Tuning a nanobody against a bacterial glyoxalase-family enzyme

A loop tryptophan with a proline beside it is the landmark of this site, offering flat, nonpolar surface among charged side chains and exposed backbone. The target is a bacterial enzyme of the catechol 2,3-dioxygenase-like lactoylglutathione lyase family, and the binder is a nanobody. All the structures and binding effects described here come from computation, and none has been measured.

Target sequence: MSASSAGLPRGIDHIGMTVPDLEAAARFLTEAFGAVALYDNVTEDDPQQGPDAEETLGLPPGTSVQHMRMMRLGNGPSIELFEMRSPASRQKAAIASDYGLQHFAVYVDDVDAAVARFEAAGGHVLTAPKELLGIEKGAGNAFCYGRTPWGGLVELISWPGEAPWERTAPAPRYRPPPRD

Starting nanobody: EVQLQASGGGFVQPGGSLRLSCAASGYTDGFYFIGWFRQAPGKEREFVSAINIYADDITYYADSVKGRFTISRDNSKNTVYLQMNSLRAEDTATYYCAPDRFSDVVGRSAVADYWGQGTQVTVSS

Here is the predicted structure of the unmutated complex.
């Protein structure tokens, strides 16, 4: 019918992140969020590197991808883990005011239980869970920010209640389907 | 292989201060923290403090040192510091720095394979 939507995405497919230790990060995602490893695409015995890889993947000169693993996170988009070696690496987590992806959020039905799992897995929460306020306020609407063991910023969020923004928004906000 | 060397110990009066240093080299393992541990004669090695090596604002302290000790890191020198204030006789121990996993940060012993030379802190009148 109309070709005007032909190039439009259906949604976020996955989020990539570079971590200092892929196996440790995968273990954290499994323990904290129940993530499941799907497949590896690059492994240490055949790293992805060189001018073609640098151009294709946007890598700084001299960077090699040592390991990649796709992780399924519940019924939402996947997490693509990368472990890299690079002379350009600062070996530091981005801070919240750096340009780029600032955090990702995971929808949970029980923020308190999710915080307990996050901490038990090695995460560091910034505060106790707080209610969402303003136009996001609603019964049971709550959030909590935390840092992964490598310093990444993650939000644990639940918004089961109706909120004021829904009355005027032009479309519903995506909510991942319930887990099996 | 990782090499961690602690220094800066000494003799000090109760209420005094010392600053310990931990120089790191060769760190490549999957540890997220560098921690300070201490051992007094006849006692088990105990956790003192830790700092995340990727995010300097993620720090931990044993209850016995909170408010008195401050851990910090100088990234340009690959060095972790432990500022010890309001020292007490019970702080007397050999202090070690070591890489630390999260599961070991709060109340567990560090991985023994990475203990370097300790530095003696003696608090006595």

Numbering runs sequentially along each chain and follows no antibody scheme. Substitutions are always in the nanobody, and each mutant is compared with the baseline, meaning the best design up to that point.

The first mutant is Ala55Leu + Asp57Gly, both in CDR2. Ala55 only grazes target Arg147 and Gly151, while Asp57 forms a salt bridge with that arginine. The pair is predicted to destabilize the complex, and no reliable binding mode emerges. Glycine cannot supply the charge and also loosens the backbone, either of which may matter, though the leucine could share the blame.

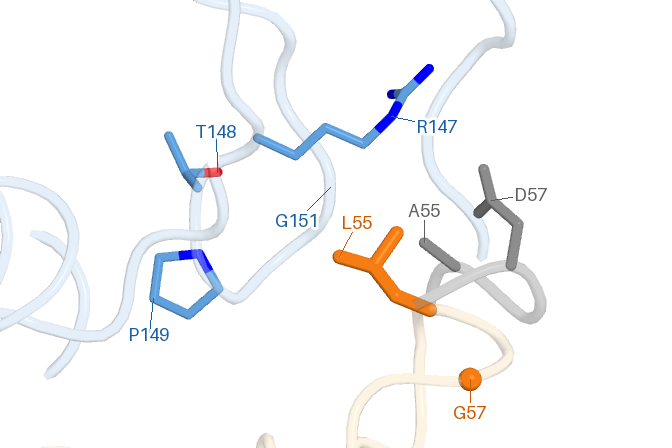
Ala55Leu + Asp57Gly near target Arg147 and Gly151, with old side chains in gray, new ones in orange and target residues in blue. Throughout, dashed lines are the polar contacts of just the one model drawn; the text goes by what most predictions agree on, which may be fewer bonds.

Ile53Leu + Phe102Asp spans two loops. In CDR2, Ile53 hydrogen-bonds through its backbone to target Lys92, and in CDR3, Phe102 rests against target Gly122. This mutant comes out behind in the prediction, with no dependable placement on the target. Leucine keeps the same backbone groups, so a charge placed against a glycine is the more obvious suspect, but the two effects cannot be separated.

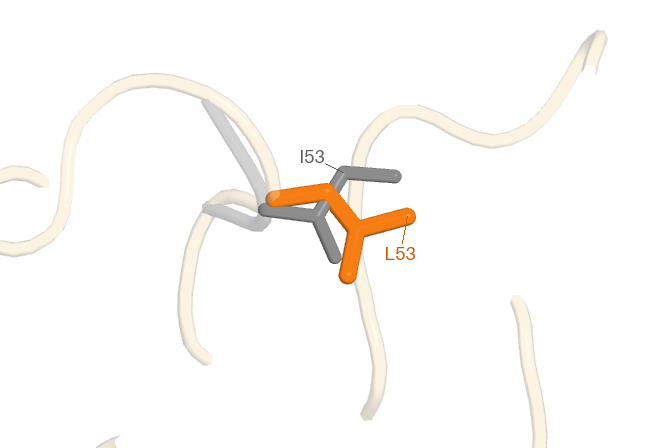
Ile53Leu, with no target residue near enough to be drawn.

Next is Tyr32Lys + Ile58Ser. Tyr32 in CDR1 lies against target Ala24, Pro149 and Trp150, and Ile58 in CDR2 leans on target His124 and Arg147. The result is a predicted loss, and the model cannot settle on an arrangement. Both substitutions trade a good packing surface for a polar group, which probably leaves these patches poorly covered.

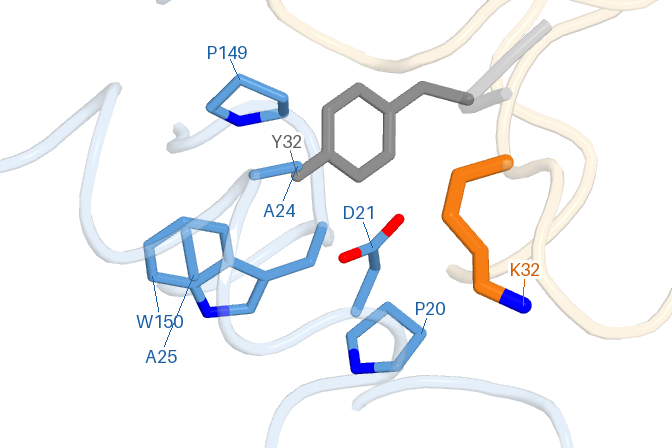
Tyr32Lys beside target Ala24, Pro149 and Trp150.

Gly30Pro + Asp57Tyr alters a CDR1 glycine that brushes target Asp21, along with the aspartate paired with target Arg147. It is a poorer predicted binder and has no trustworthy docked structure. Tyrosine gives up the salt bridge, and proline restricts the backbone, so either could be responsible.

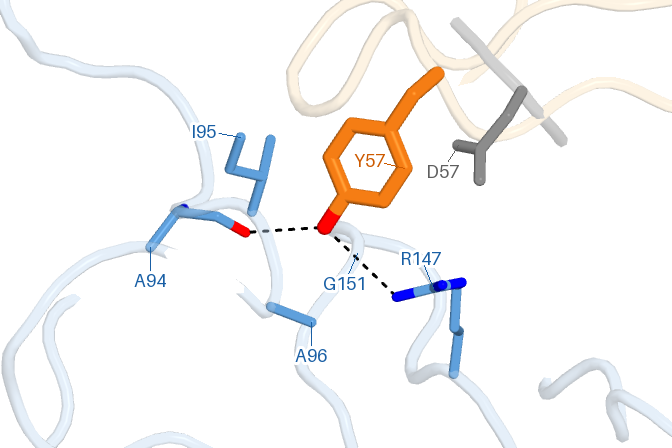
Asp57Tyr with target Ile95, Arg147 and Gly151.

In Tyr54His + Phe102Leu, two aromatic residues change. Tyr54 in CDR2 sits against target Pro20 and Trp150 and makes a backbone-to-backbone hydrogen bond with target Ala93, while Phe102 covers target Gly122. The combination is predicted to weaken binding, leaving the nanobody's position uncertain. Histidine's smaller, more polar ring may suit the proline and tryptophan less well, although the leucine's part is unknown.

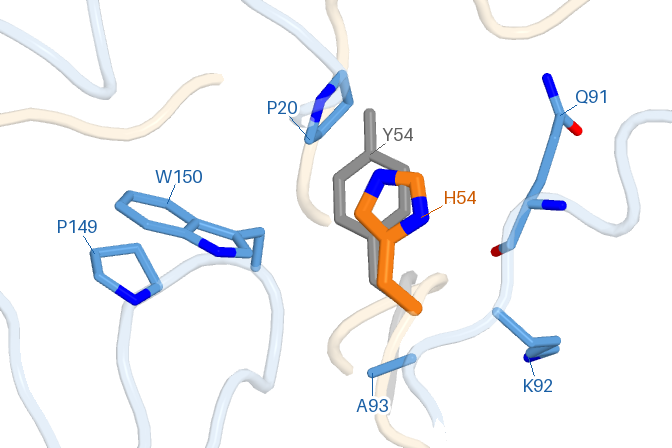
Tyr54His among target Pro20, Ala93 and Trp150.

Tyr32Phe + Tyr54Arg changes both tyrosines that touch target Trp150, the first also meeting target Ala24 and Pro149, the second target Pro20 and Ala93. The prediction puts it behind the baseline, without a convincing complex. Phenylalanine removes only a hydroxyl, whereas arginine replaces a ring with a positive charge near target Lys92, so I suspect the arginine.

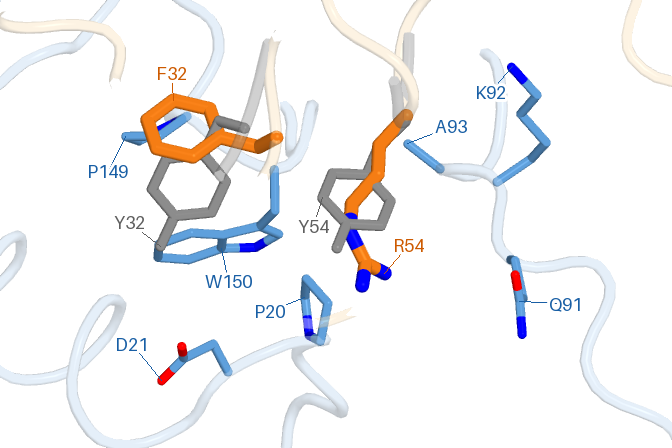
Tyr32Phe + Tyr54Arg laid onto the baseline's pose, near target Pro20, Lys92 and Trp150.

Gly30Ala + Ile53Tyr + Tyr54Arg involves the light contact with target Asp21, the backbone bond to target Lys92 and the ring against target Pro20 and Trp150. Together they are predicted to destabilize the complex, and no clear binding mode appears. Arg54 is common to this mutant and the previous one, and a tyrosine placed next door evidently does not rescue the combination.

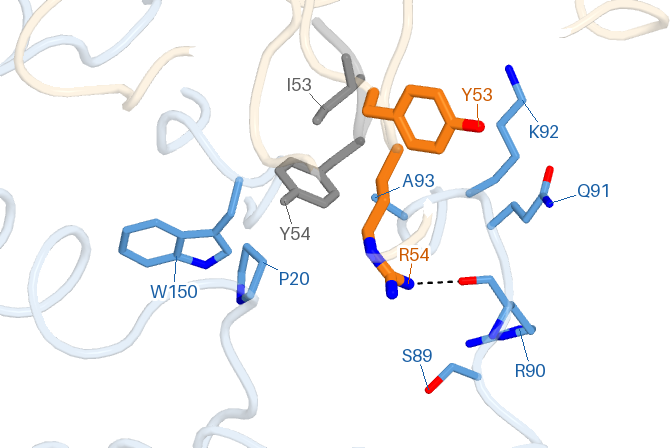
Ile53Tyr + Tyr54Arg with target Pro20, Lys92, Ala93 and Trp150.

Ala55Ser adds just a hydroxyl to the alanine that skims target Arg147 and Gly151. That is enough for a predicted loss, again with no reliable placement. The original light contacts do not explain this, though the hydroxyl might be shielded from water without finding a partner.

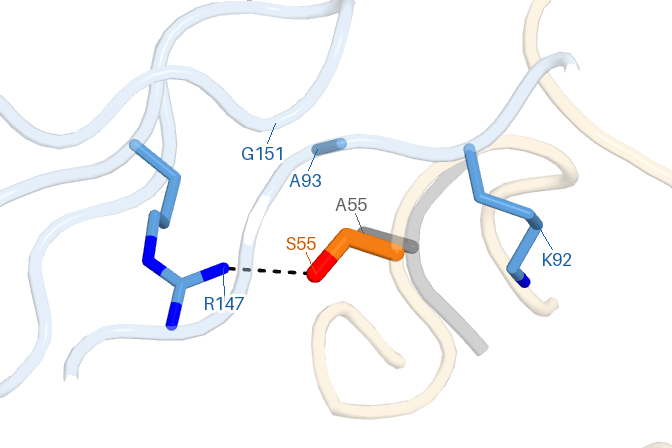
Ala55Ser between target Lys92, Ala93, Arg147 and Gly151.

Thr28Asn + Tyr32Phe + Val106Thr combines the ring on target Ala24, Pro149 and Trp150 with a CDR1 and a CDR3 position that have no steady target contact. This mutant is predicted to strengthen binding and becomes the baseline. Phe32 touches the same residues as the tyrosine did, while Asn28 and Thr106 remain without lasting contacts. The hydroxyl at position 32 therefore looks dispensable, but the contacts do not reveal which substitution brings the gain.

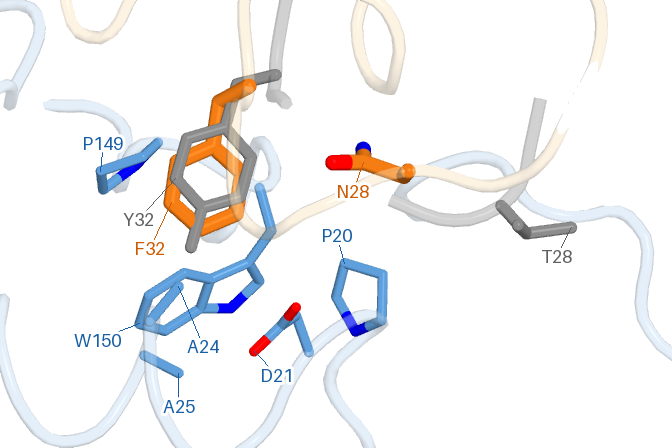
Thr28Asn + Tyr32Phe, with target Ala24, Pro149 and Trp150 drawn.

Asp29Glu lengthens an acidic CDR1 side chain that just reaches target Asp21. Predicted binding is essentially unchanged, so the baseline keeps its aspartate. Glutamate makes the same faint contact with the same charge, which is probably why it matters so little.

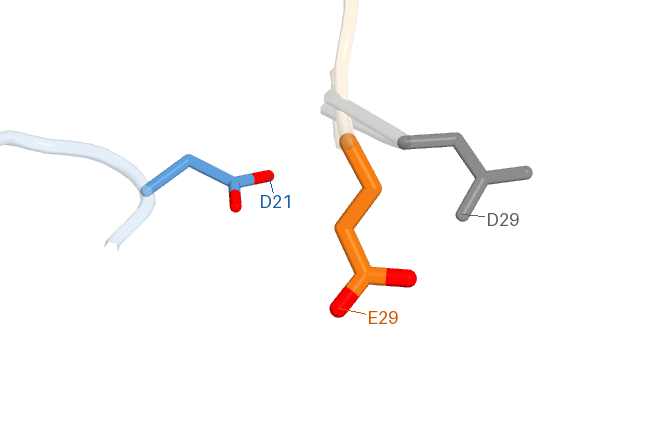
Asp29Glu next to target Asp21.

Ile58Met replaces the branched side chain lying against target His124 and Arg147. It comes out ahead in the prediction and is carried forward. Methionine keeps both contacts, and nanobody Phe33 now meets target His124, while framework Tyr60 loses its hydrogen bond to that histidine. A more flexible nonpolar chain may let the neighbors settle differently around the ring.

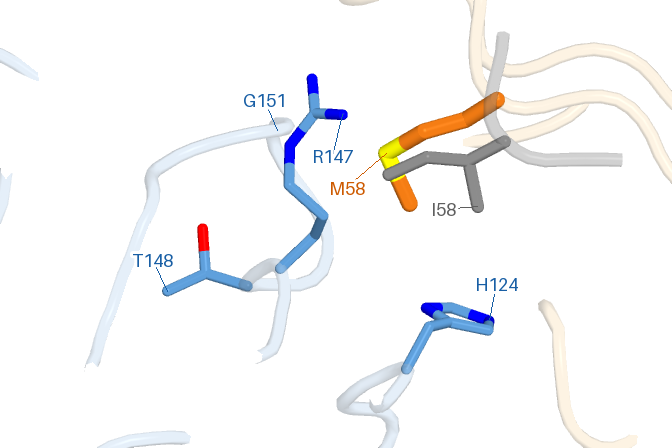
Ile58Met against target His124 and Arg147.

Asn28Arg + Tyr54Ser changes one residue with no steady contact and the tyrosine that engages target Pro20, Trp150 and Ala93. The predicted loss is large, and no credible complex remains. Serine could in principle keep the backbone bond but cannot replace the ring's surface. That seems the likelier cause, although Arg28 is never tested alone.

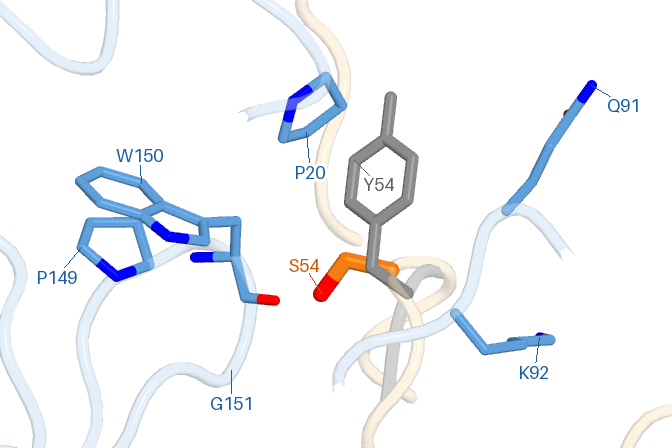
Tyr54Ser laid onto the baseline's pose, near target Pro20 and Trp150.

Asp57Ser changes only the residue that forms the salt bridge with target Arg147. The mutant is a poorer predicted binder, and the serine makes just a glancing contact with the arginine. With nothing else altered, this is good evidence that the negative charge is useful, consistent with the earlier glycine and tyrosine mutants.

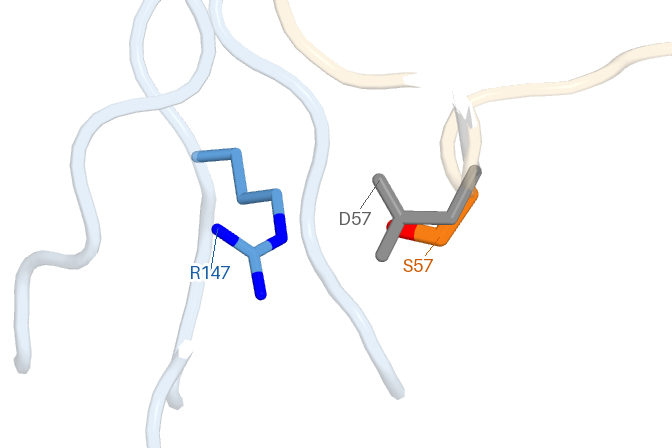
Asp57Ser facing target Arg147.

Asp100Leu + Phe102Ala is confined to CDR3. Asp100 has no steady target contact, and in the current baseline Phe102 only brushes target His124. The pair is predicted to stabilize the complex, and both are kept. Ala102 nestles against target Gly122 and Pro149 and hydrogen-bonds through its backbone to target His124, and framework Asn75 gains contact with target Lys92. A small side chain probably lets the loop approach more closely. Leu100 stays clear of the target but could contribute by shaping the loop.

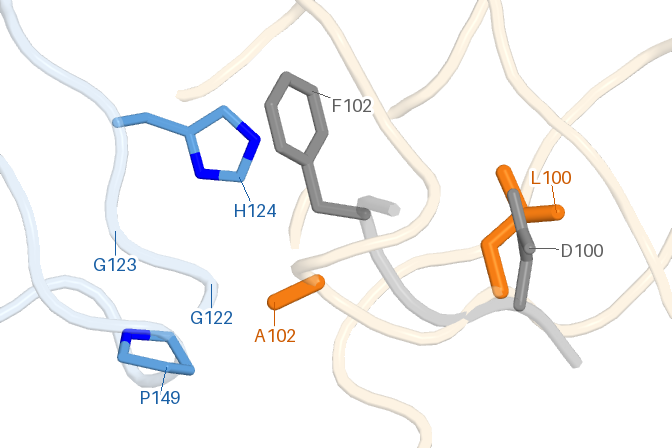
Asp100Leu + Phe102Ala, with target Gly122, His124 and Pro149 drawn.

Ala55Leu + Asp57Ser + Ala102Pro replaces the alanine grazing target Ala93, Arg147 and Gly151, the aspartate paired with target Arg147, and the alanine bonded to target His124. It falls far behind in the prediction. Leu55 makes fuller contact with its neighbors, nanobody Gly30 and Phe32 engage target Asp21, and Tyr60 regains its bond to target His124. However, Ser57 loses touch with the target, and Pro102, which has no backbone NH, keeps the packing but loses the hydrogen bond. These polar losses may outweigh the added contacts, and Ser57 is already known to be unfavorable alone in the model.

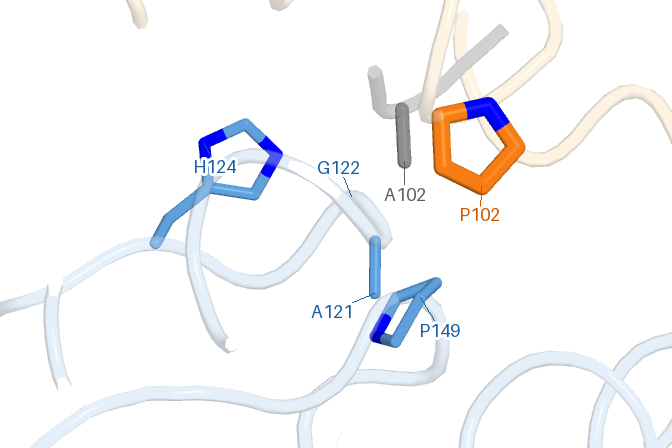
Ala102Pro beside target Gly122, His124 and Pro149.

Met58Ile + Ser103Ala restores the original residue against target His124 and Arg147 and trims a CDR3 serine that skims target Ala120 and Gly122. The outcome is a predicted gain, making this the baseline. Ile58 keeps both partners, and Ala103 lightly touches target Ala121 as well. Tyr60 bonds to target His124 again and the Gly30 backbone bonds to target Asp21, while Phe33 and the Ala102 backbone lose their hold on the histidine. Nanobody Arg101 also comes close to the like-charged target Arg27. Since Ile58Met was favorable earlier, either Ala103 drives this gain or the preference at position 58 depends on CDR3.

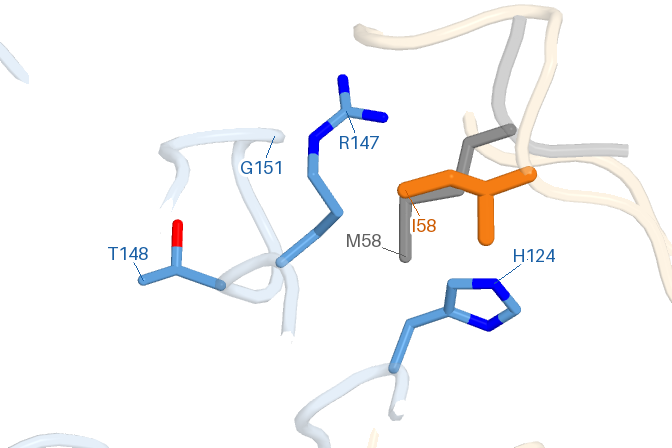
Met58Ile with target His124 and Arg147.

That last mutant is the best design overall, a far better predicted binder than the start, with a confidently modelled interface. It carries Thr28Asn + Tyr32Phe + Asp100Leu + Phe102Ala + Ser103Ala + Val106Thr. In its structure, Thr106 lies against target Glu119, Gly122 and Gly123 and hydrogen-bonds to the backbone of Glu119 and Gly122, contacts it lacked when introduced.

Final nanobody: EVQLQASGGGFVQPGGSLRLSCAASGYNDGFFFIGWFRQAPGKEREFVSAINIYADDITYYADSVKGRFTISRDNSKNTVYLQMNSLRAEDTATYYCAPLRAADVTGRSAVADYWGQGTQVTVSS

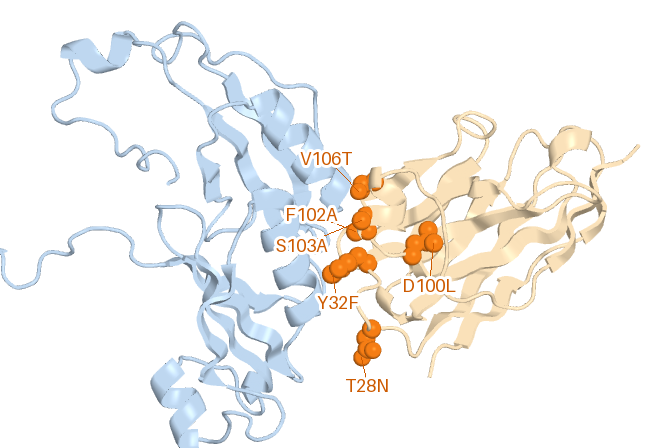
The final complex, with the target in pale blue, the nanobody in pale orange and side chains that differ from the start as orange spheres.

For this target, the predictions favor aromatic rings at nanobody positions 32 and 54, covering target Trp150 and the neighboring prolines. Phenylalanine serves at 32, and every mutant that replaces Tyr54 fares worse, though always alongside other substitutions. They favor Asp57 opposite target Arg147, and a nonpolar isoleucine or methionine at 58 against target His124. The final model also pairs Asp56 with target Lys92 and bonds Asn52 to the backbone of target Pro149, although neither position is varied.

Along the target's glycine-rich stretch around Gly122, the favored designs present small CDR3 residues, with alanines at 102 and 103 and a hydrogen-bonding threonine at 106. The predictions argue most directly against removing the charge at 57 or putting serine at 55. On the weaker evidence of combined substitutions, they also disfavor charged or small polar replacements at 32, 54 and 58, and aspartate or proline at 102.